# Editing a nanobody against a bacterial PqqD family protein

Target, a bacterial PqqD family protein: MNRLHQLAINDEGFVFDPTTGESFTTNPTGLTILQGLRAQKSPSQIVEDLCADFEVQPEDAERDINDFIDVLRTHKLI

Starting nanobody: QVQLVESGGGLVQAGGSLRLSCAASGSTLSDYNIGWYRQAPGKQRELVAAISKDGNTYYADSVKGRFTLSRDNAKNTVYLQMNSLKPEDTAVYYCNVYGSGPYWGQGTQVTVSS

Backbone model:
């Protein structure tokens, strides 16, 4: 399972991991994805949120979600 | 190894203010993300606020608008200004350069009376 619930996240896209002391920043779309994953939203719900809040097509939103998940895996958060 | 010393705690009335200091030796604090944590008796240690080496900040919802982090690189020190203190802020406060490192110092006690 994942450690996303342990992350400290501000409204500007700053993400701090209190377990490791590491941090990263993300843009507004990444913040939406991260908060959706933390809230246990389905991929399709996150796609809807991205399309509603940004001017993106579903295919681009799906790609952005998959790319962000890879970033989370690289940081060993999932 | 970085050695961190917390100071500035004390007894204060509700609504009062304290400024905590986190001074380091053995390393330059400006190169690190710094977290302030607190632990009340019988509770888990929780992150209260963090400042990145790039100056980004995080505050827990319970302290937003009341606590402010700052750095003084010339003094190799990070400060936590705590305003509008509440009894629920009573805890031992710690600073740490590694959120899960093996060392937690003695901390500094903050006691807020009603």
């Amino acid at each position: 399972m994942n450690r996303l619930h342990q992350l400290a996240i501000n409204d500007e896209g700053f993400v701090f991991d209190p377990t490791t002391g590491e941090s990263f920043t993300t843009n507004p779309t990444g913040l939406t994805i991260l908060q959706g994953l933390r809230a246990q939203k389905s991929p399709s719900q996150i796609v809807e949120d991205l399309c509603a809040d940004f001017e993106v097509q579903p295919e681009d939103a799906e790609r952005d979600i998959n790319d962000f998940i890879d970033v989370l895996r690289t940081h060993k958060l999932i | 190894q970085v050695q961190l010393v917390e100071s500035g705690g004390g007894l204060v009335q509700a609504g009062g203010s304290l400024r905590l200091s986190c001074a380091a030796s053995g390393s330059t604090l400006s190169d690190y993300n710094i977290g302030w944590y607190r632990q009340a008796p019988g509770k888990q240690r929780e992150l209260v606020a963090a400042i990145s080496k790039d100056g980004n900040t995080y505050y827990a919802d319970s302290v937003k608008g009341r606590f402010t982090l700052s750095r003084d690189n010339a003094k190799n020190t990070v400060y936590l200004q705590m305003n509008s203190l509440k009894p629920e802020d009573t805890a031992v406060y710690y600073c740490n350069v590694y959120g899960s490192g093996p060392y937690w110092g003695q901390g500094t006690q903050v006691t807020v009376s009603s």

All structures and outcomes here are predictions from a structural model, plausible but untested by experiment.

## S52T

In the binder's CDR2, S52 rests against the ring of target F14. Threonine keeps its hydroxyl and adds a methyl group.

The result is a large predicted loss. The model can no longer place the variant reliably on the target, so there are no new contacts to interpret. One possibility is that the space beside F14 is too tight for a branched side chain. The starting sequence remains the working design.

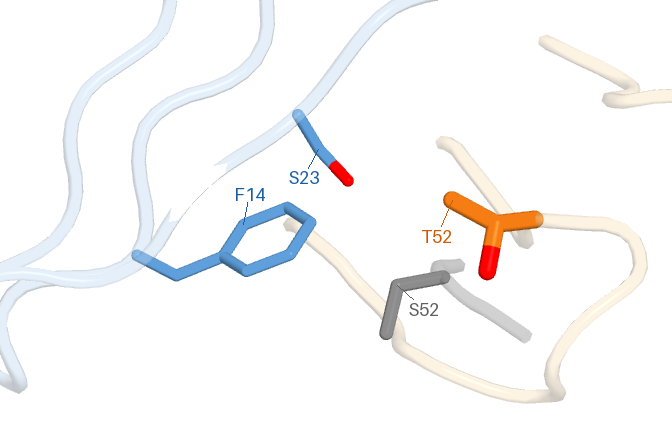
S52T beside target F14 and S23, with the old side chain in gray, the new one in orange and target residues in blue. These views use one predicted model apiece and draw its polar contacts as dashes; the text follows the consensus of the predictions, so the two can differ.

## Y58R

Binder Y58, also in CDR2, lies against target strand residues A8, I9 and F14. Arginine exchanges its aromatic ring for a flexible, positively charged chain.

This variant suffers a large predicted loss, and its position on the target is uncertain. A flat ring probably covers this mostly nonpolar patch better than a charged group that needs water or polar partners. Y58 stays.

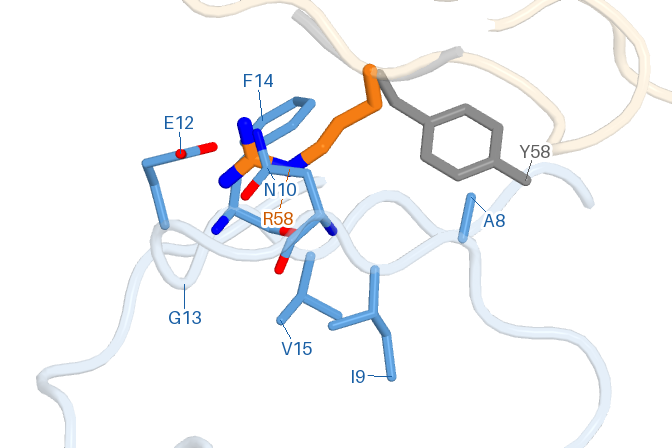
Y58R laid onto the earlier design's pose, among target residues including A8, I9, N10 and F14.

## N56I

N56 of the binder's CDR2 leans on target F14. Isoleucine replaces its polar amide with a branched hydrocarbon.

A predicted loss follows, and N56 is retained. No dependable bound arrangement emerges to explain it. Although isoleucine might seem a natural partner for phenylalanine, its branching may suit the available space or the loop's shape poorly.

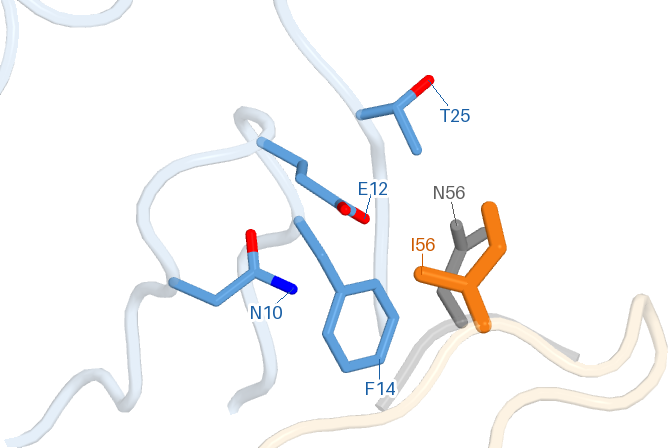
N56I with target N10, E12, F14 and T25.

## Y98R

In the binder's CDR3, Y98 only grazes T20 in a target loop. This edit puts a long, flexible arginine in its place.

The edit brings a large predicted gain and enters the working design. R98 settles against target T20, and neighboring binder G99 gains a backbone-to-backbone hydrogen bond with target P18. Arginine's flexibility probably lets CDR3 sit closer to the target loop than the rigid ring allows. No salt bridge appears, so the contacts point more toward fit than charge.

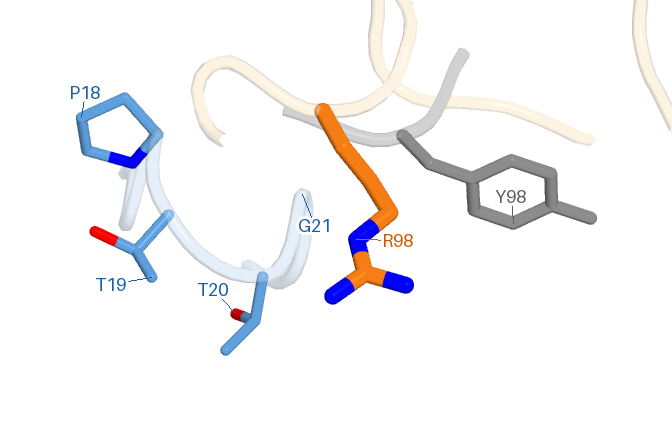
Y98R with target P18, T19, T20 and G21.

## S52G

Binder S52 still contacts target F14 in the working design. Glycine removes its side chain altogether.

This is a predicted gain, so S52G is carried forward with Y98R. G52 makes only faint contact with F14, which means added contact cannot explain the benefit. Together with the threonine variant, the result suggests that the site favors minimal bulk, perhaps to leave room for F14 or to let the CDR2 backbone relax.

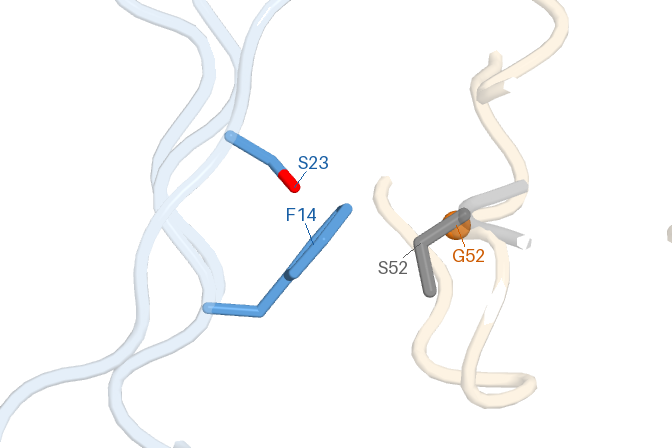
S52G next to target F14 and S23.

## S100I

S100 in the binder's CDR3 touches target T19 and hydrogen-bonds to its backbone. Isoleucine is larger and has no hydroxyl.

The model predicts a loss, and the working design keeps S100. The backbone of I100 bonds to the backbones of target P18 and T19, and binder framework residue Y37 gains a hydrogen bond to the P18 backbone. However, binder G99 loses its bond to P18. The new arrangement appears to be a poor trade for the one serine supports.

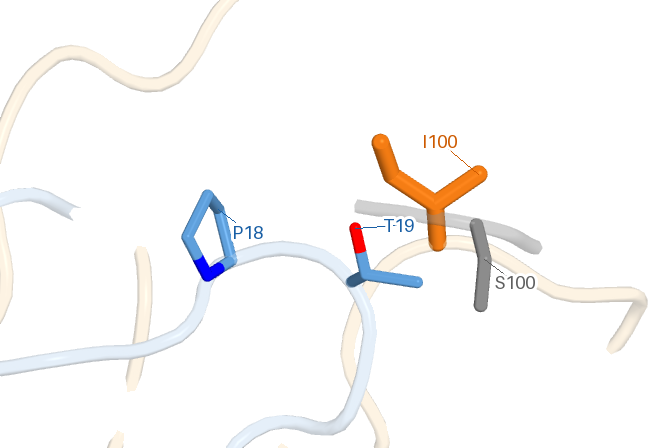
S100I beside target P18 and T19.

## D54E

Binder D54, in CDR2, brushes target F14 and T25. Glutamate keeps the negative charge and extends it by one carbon.

The prediction is essentially unchanged, and the edit is not adopted. E54 finds no consistent partner on the target. This position probably lies at the rim of the interface, where either acid contributes little.

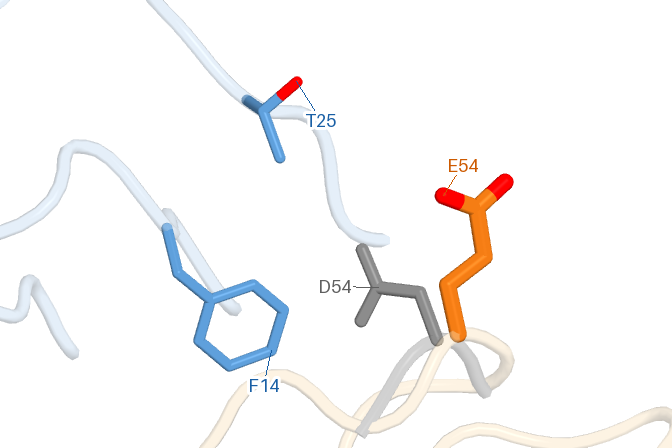
D54E with target F14 and T25.

## S100N

This variant offers a polar replacement, asparagine, for binder S100, which lies against target T19 and bonds to its backbone.

The outcome is a predicted loss, so serine stays. Like isoleucine, N100 makes backbone hydrogen bonds with target P18 and T19 while the bond from binder G99 to P18 disappears. Since polar and nonpolar replacements cause a similar shift, serine's small size and the placement of its hydroxyl probably matter more than polarity alone.

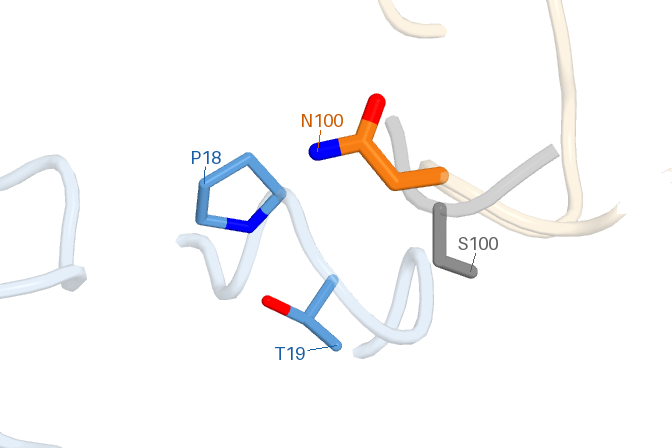
S100N beside target P18 and T19.

## Y58G

Here glycine replaces binder Y58, removing the ring that covers target A8, I9 and F14.

The predicted loss is large, and the variant is set aside. G58 merely skims target A8, I9, N10 and F14. Other contacts form around it: binder L47 meets target A8, binder N56 hydrogen-bonds to target N10, and binder Y59 makes a backbone bond with target I9. These apparently cannot make up for the nonpolar surface that the ring buries.

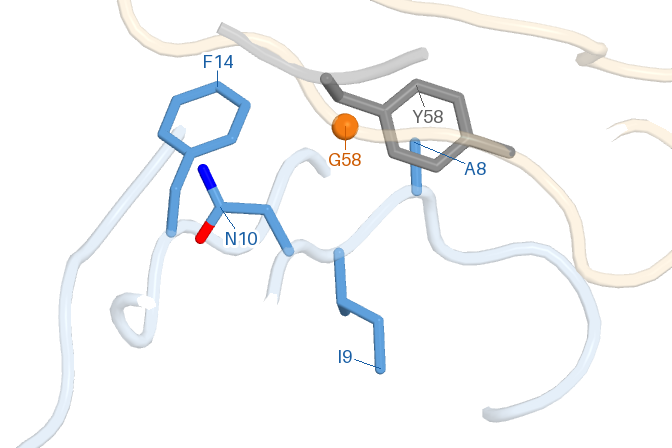
Y58G with target A8, I9, N10 and F14.

## N33D

N33 in the binder's CDR1 rests on target F16 and hydrogen-bonds to target S23 and the backbone of target G21. Aspartate has nearly the same shape, but carries a negative charge and lacks the amide's hydrogen-bond donor.

The swap gives a predicted loss and is dropped. D33 keeps the F16 contact and the S23 bond and also bonds to the S23 backbone, but the link to G21 is gone. Binder Y37 gains a bond to the target P18 backbone, while binder G99 loses its bond to P18 and binder S100 lets go of target T19. The amide likely donates a hydrogen bond to G21 that also helps keep the target loop aligned with CDR3.

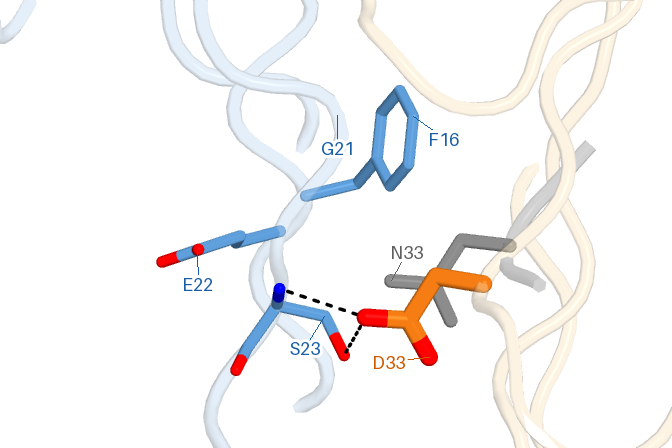
N33D with target F16, G21, E22 and S23.

## Y58W

Tryptophan places a larger aromatic group where binder Y58 meets target A8, I9 and F14.

Neither a clear gain nor a clear loss is predicted, and tyrosine remains in the working design. W58 preserves those contacts and also reaches target N10. A broad aromatic face seems to satisfy this patch, with no evident reward for the extra size.

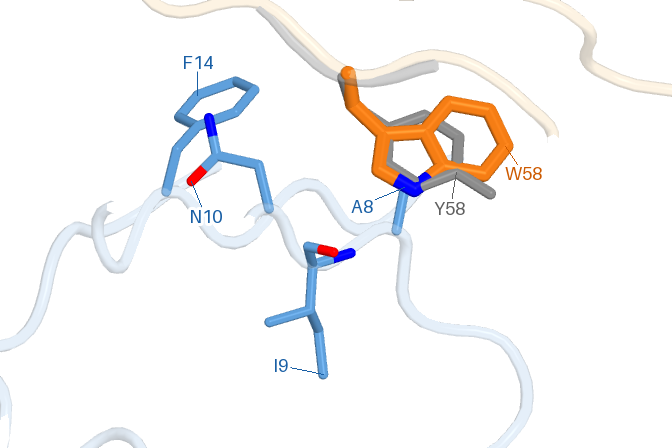
Y58W against target A8, I9, N10 and F14.

## N33L

Binder N33 combines contact with target F16 and hydrogen bonds to target G21 and S23. Leucine is similar in size but has an entirely nonpolar side chain.

A large predicted loss leaves N33 in place. L33 touches target F14 and F16, but the hydrogen bonds vanish. Binder L47 also loses contact with target P18, and binder S100 no longer rests against target T19. Aspartate retains part of the polar network and costs less, which suggests that hydrogen bonding is this position's main job.

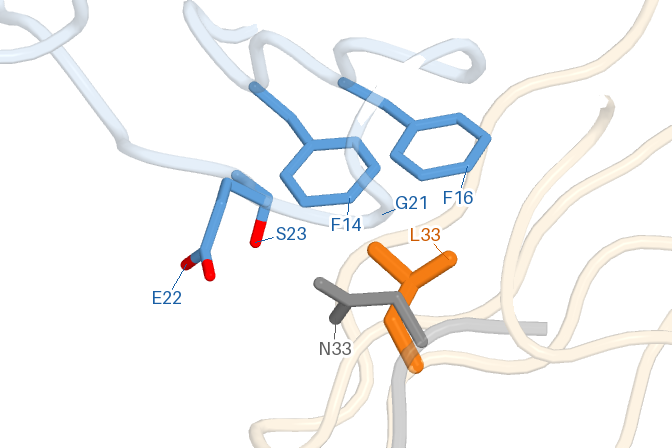
N33L with target F14, F16, G21, E22 and S23.

## G99D

G99 in the binder's CDR3 holds target P18 through a hydrogen bond between their backbones. Aspartate adds a short, charged side chain.

This time the model predicts a gain, and G99D joins Y98R and S52G in the working design. D99 keeps the backbone bond and also nestles against P18. The benefit may come from that added contact, or from a loop that is less mobile than it is with glycine. No partner for the charge is evident.

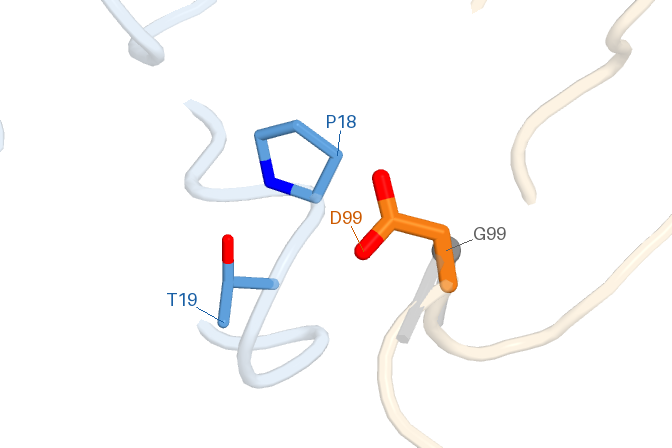
G99D beside target P18 and T19.

## Y58V

Valine puts a short, branched, nonpolar side chain in place of the binder's Y58 ring, which sits on target A8, I9 and F14.

The variant shows a large predicted loss and is not kept. V58 contacts all of these residues plus target N10, while binder D99 loses its close fit against target P18. Touching the same residues need not mean covering them equally well, and valine probably lacks the area and flatness of a ring.

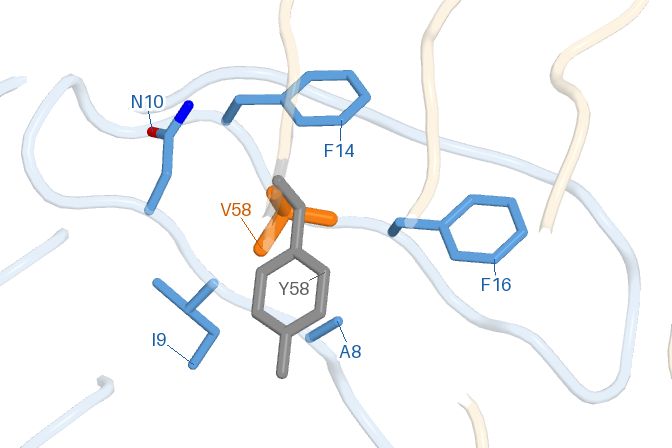
Y58V with target A8, I9, N10, F14 and F16.

## Y58F

Phenylalanine removes only the hydroxyl from binder Y58, leaving the ring that faces target A8, I9 and F14.

Even this produces a predicted loss, though a smaller one than valine, so Y58 stays. F58 touches the same target residues, and the contacts do not explain the difference. Tyrosine and tryptophan both pair a ring with a polar group and reach farther than phenylalanine, and either feature might help.

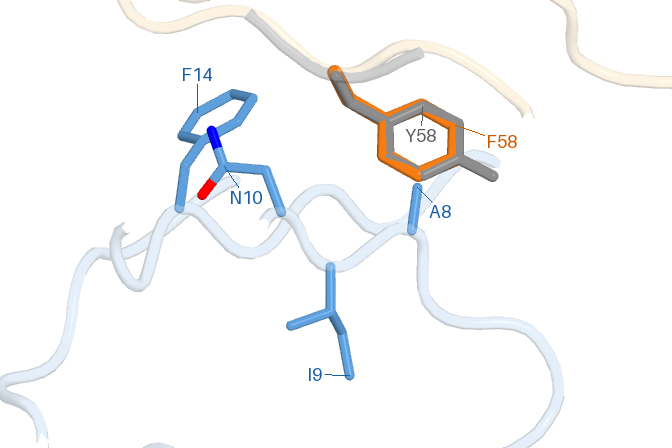
Y58F against target A8, I9, N10 and F14.

## D99W

Binder D99 lies against target P18 and shares a backbone hydrogen bond with it. Tryptophan replaces the short acid with a bulky aromatic group.

A loss is predicted, and the working design keeps D99. W99 retains the backbone bond but not the snug contact with P18, and binder S100 no longer rests against target T19. The large ring probably cannot occupy the space that aspartate uses and disturbs its neighbor.

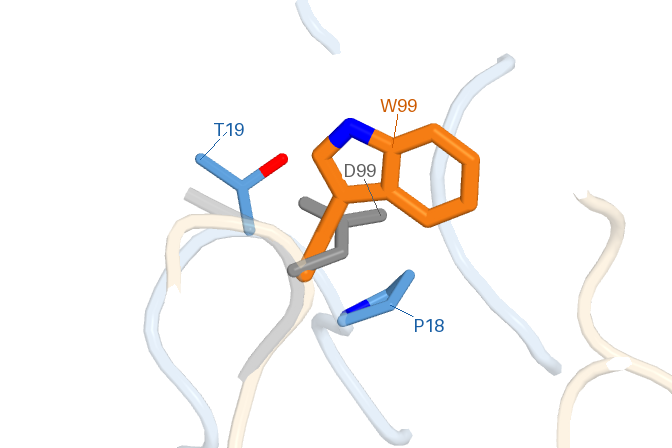
D99W beside target P18 and T19.

## The resulting design

The best design overall carries S52G, Y98R and G99D. It shows a large predicted gain over the starting nanobody, and its interface is modelled with confidence.

Its sequence: QVQLVESGGGLVQAGGSLRLSCAASGSTLSDYNIGWYRQAPGKQRELVAAIGKDGNTYYADSVKGRFTLSRDNAKNTVYLQMNSLKPEDTAVYYCNVRDSGPYWGQGTQVTVSS

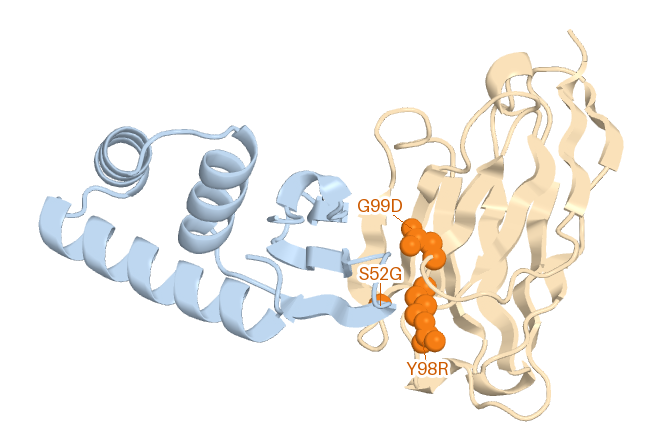
The whole final complex, with the target in pale blue, the binder in pale orange and the side chains that differ from the start as orange spheres.

## What this target wants from a binder

On the target's strands, the predictions favor a broad aromatic side chain at binder position 58 to cover A8, I9 and F14. Tyrosine and tryptophan do about equally well and phenylalanine less well, while arginine, glycine and valine are costly. Beside target F14, the binder fares best with glycine at 52 and prefers asparagine to isoleucine at 56. Binder position 33 favors asparagine, whose amide bonds to both target G21 and S23, over aspartate and especially leucine.

At the target's P18 to T20 loop, the predictions favor a close-fitting CDR3: flexible arginine at 98, short aspartate at 99 and small, hydrogen-bonding serine at 100. Binder Y37, L47 and A50 add contacts around target F16 and P18, and the backbone of binder T57 bonds to target N10, though no variant tests these positions.

The predictions argue against adding bulk at binder positions 52 and 100, placing a large ring at 99, or giving up the ring at 58 or the hydrogen bonds at 33, even when new contacts appear in exchange.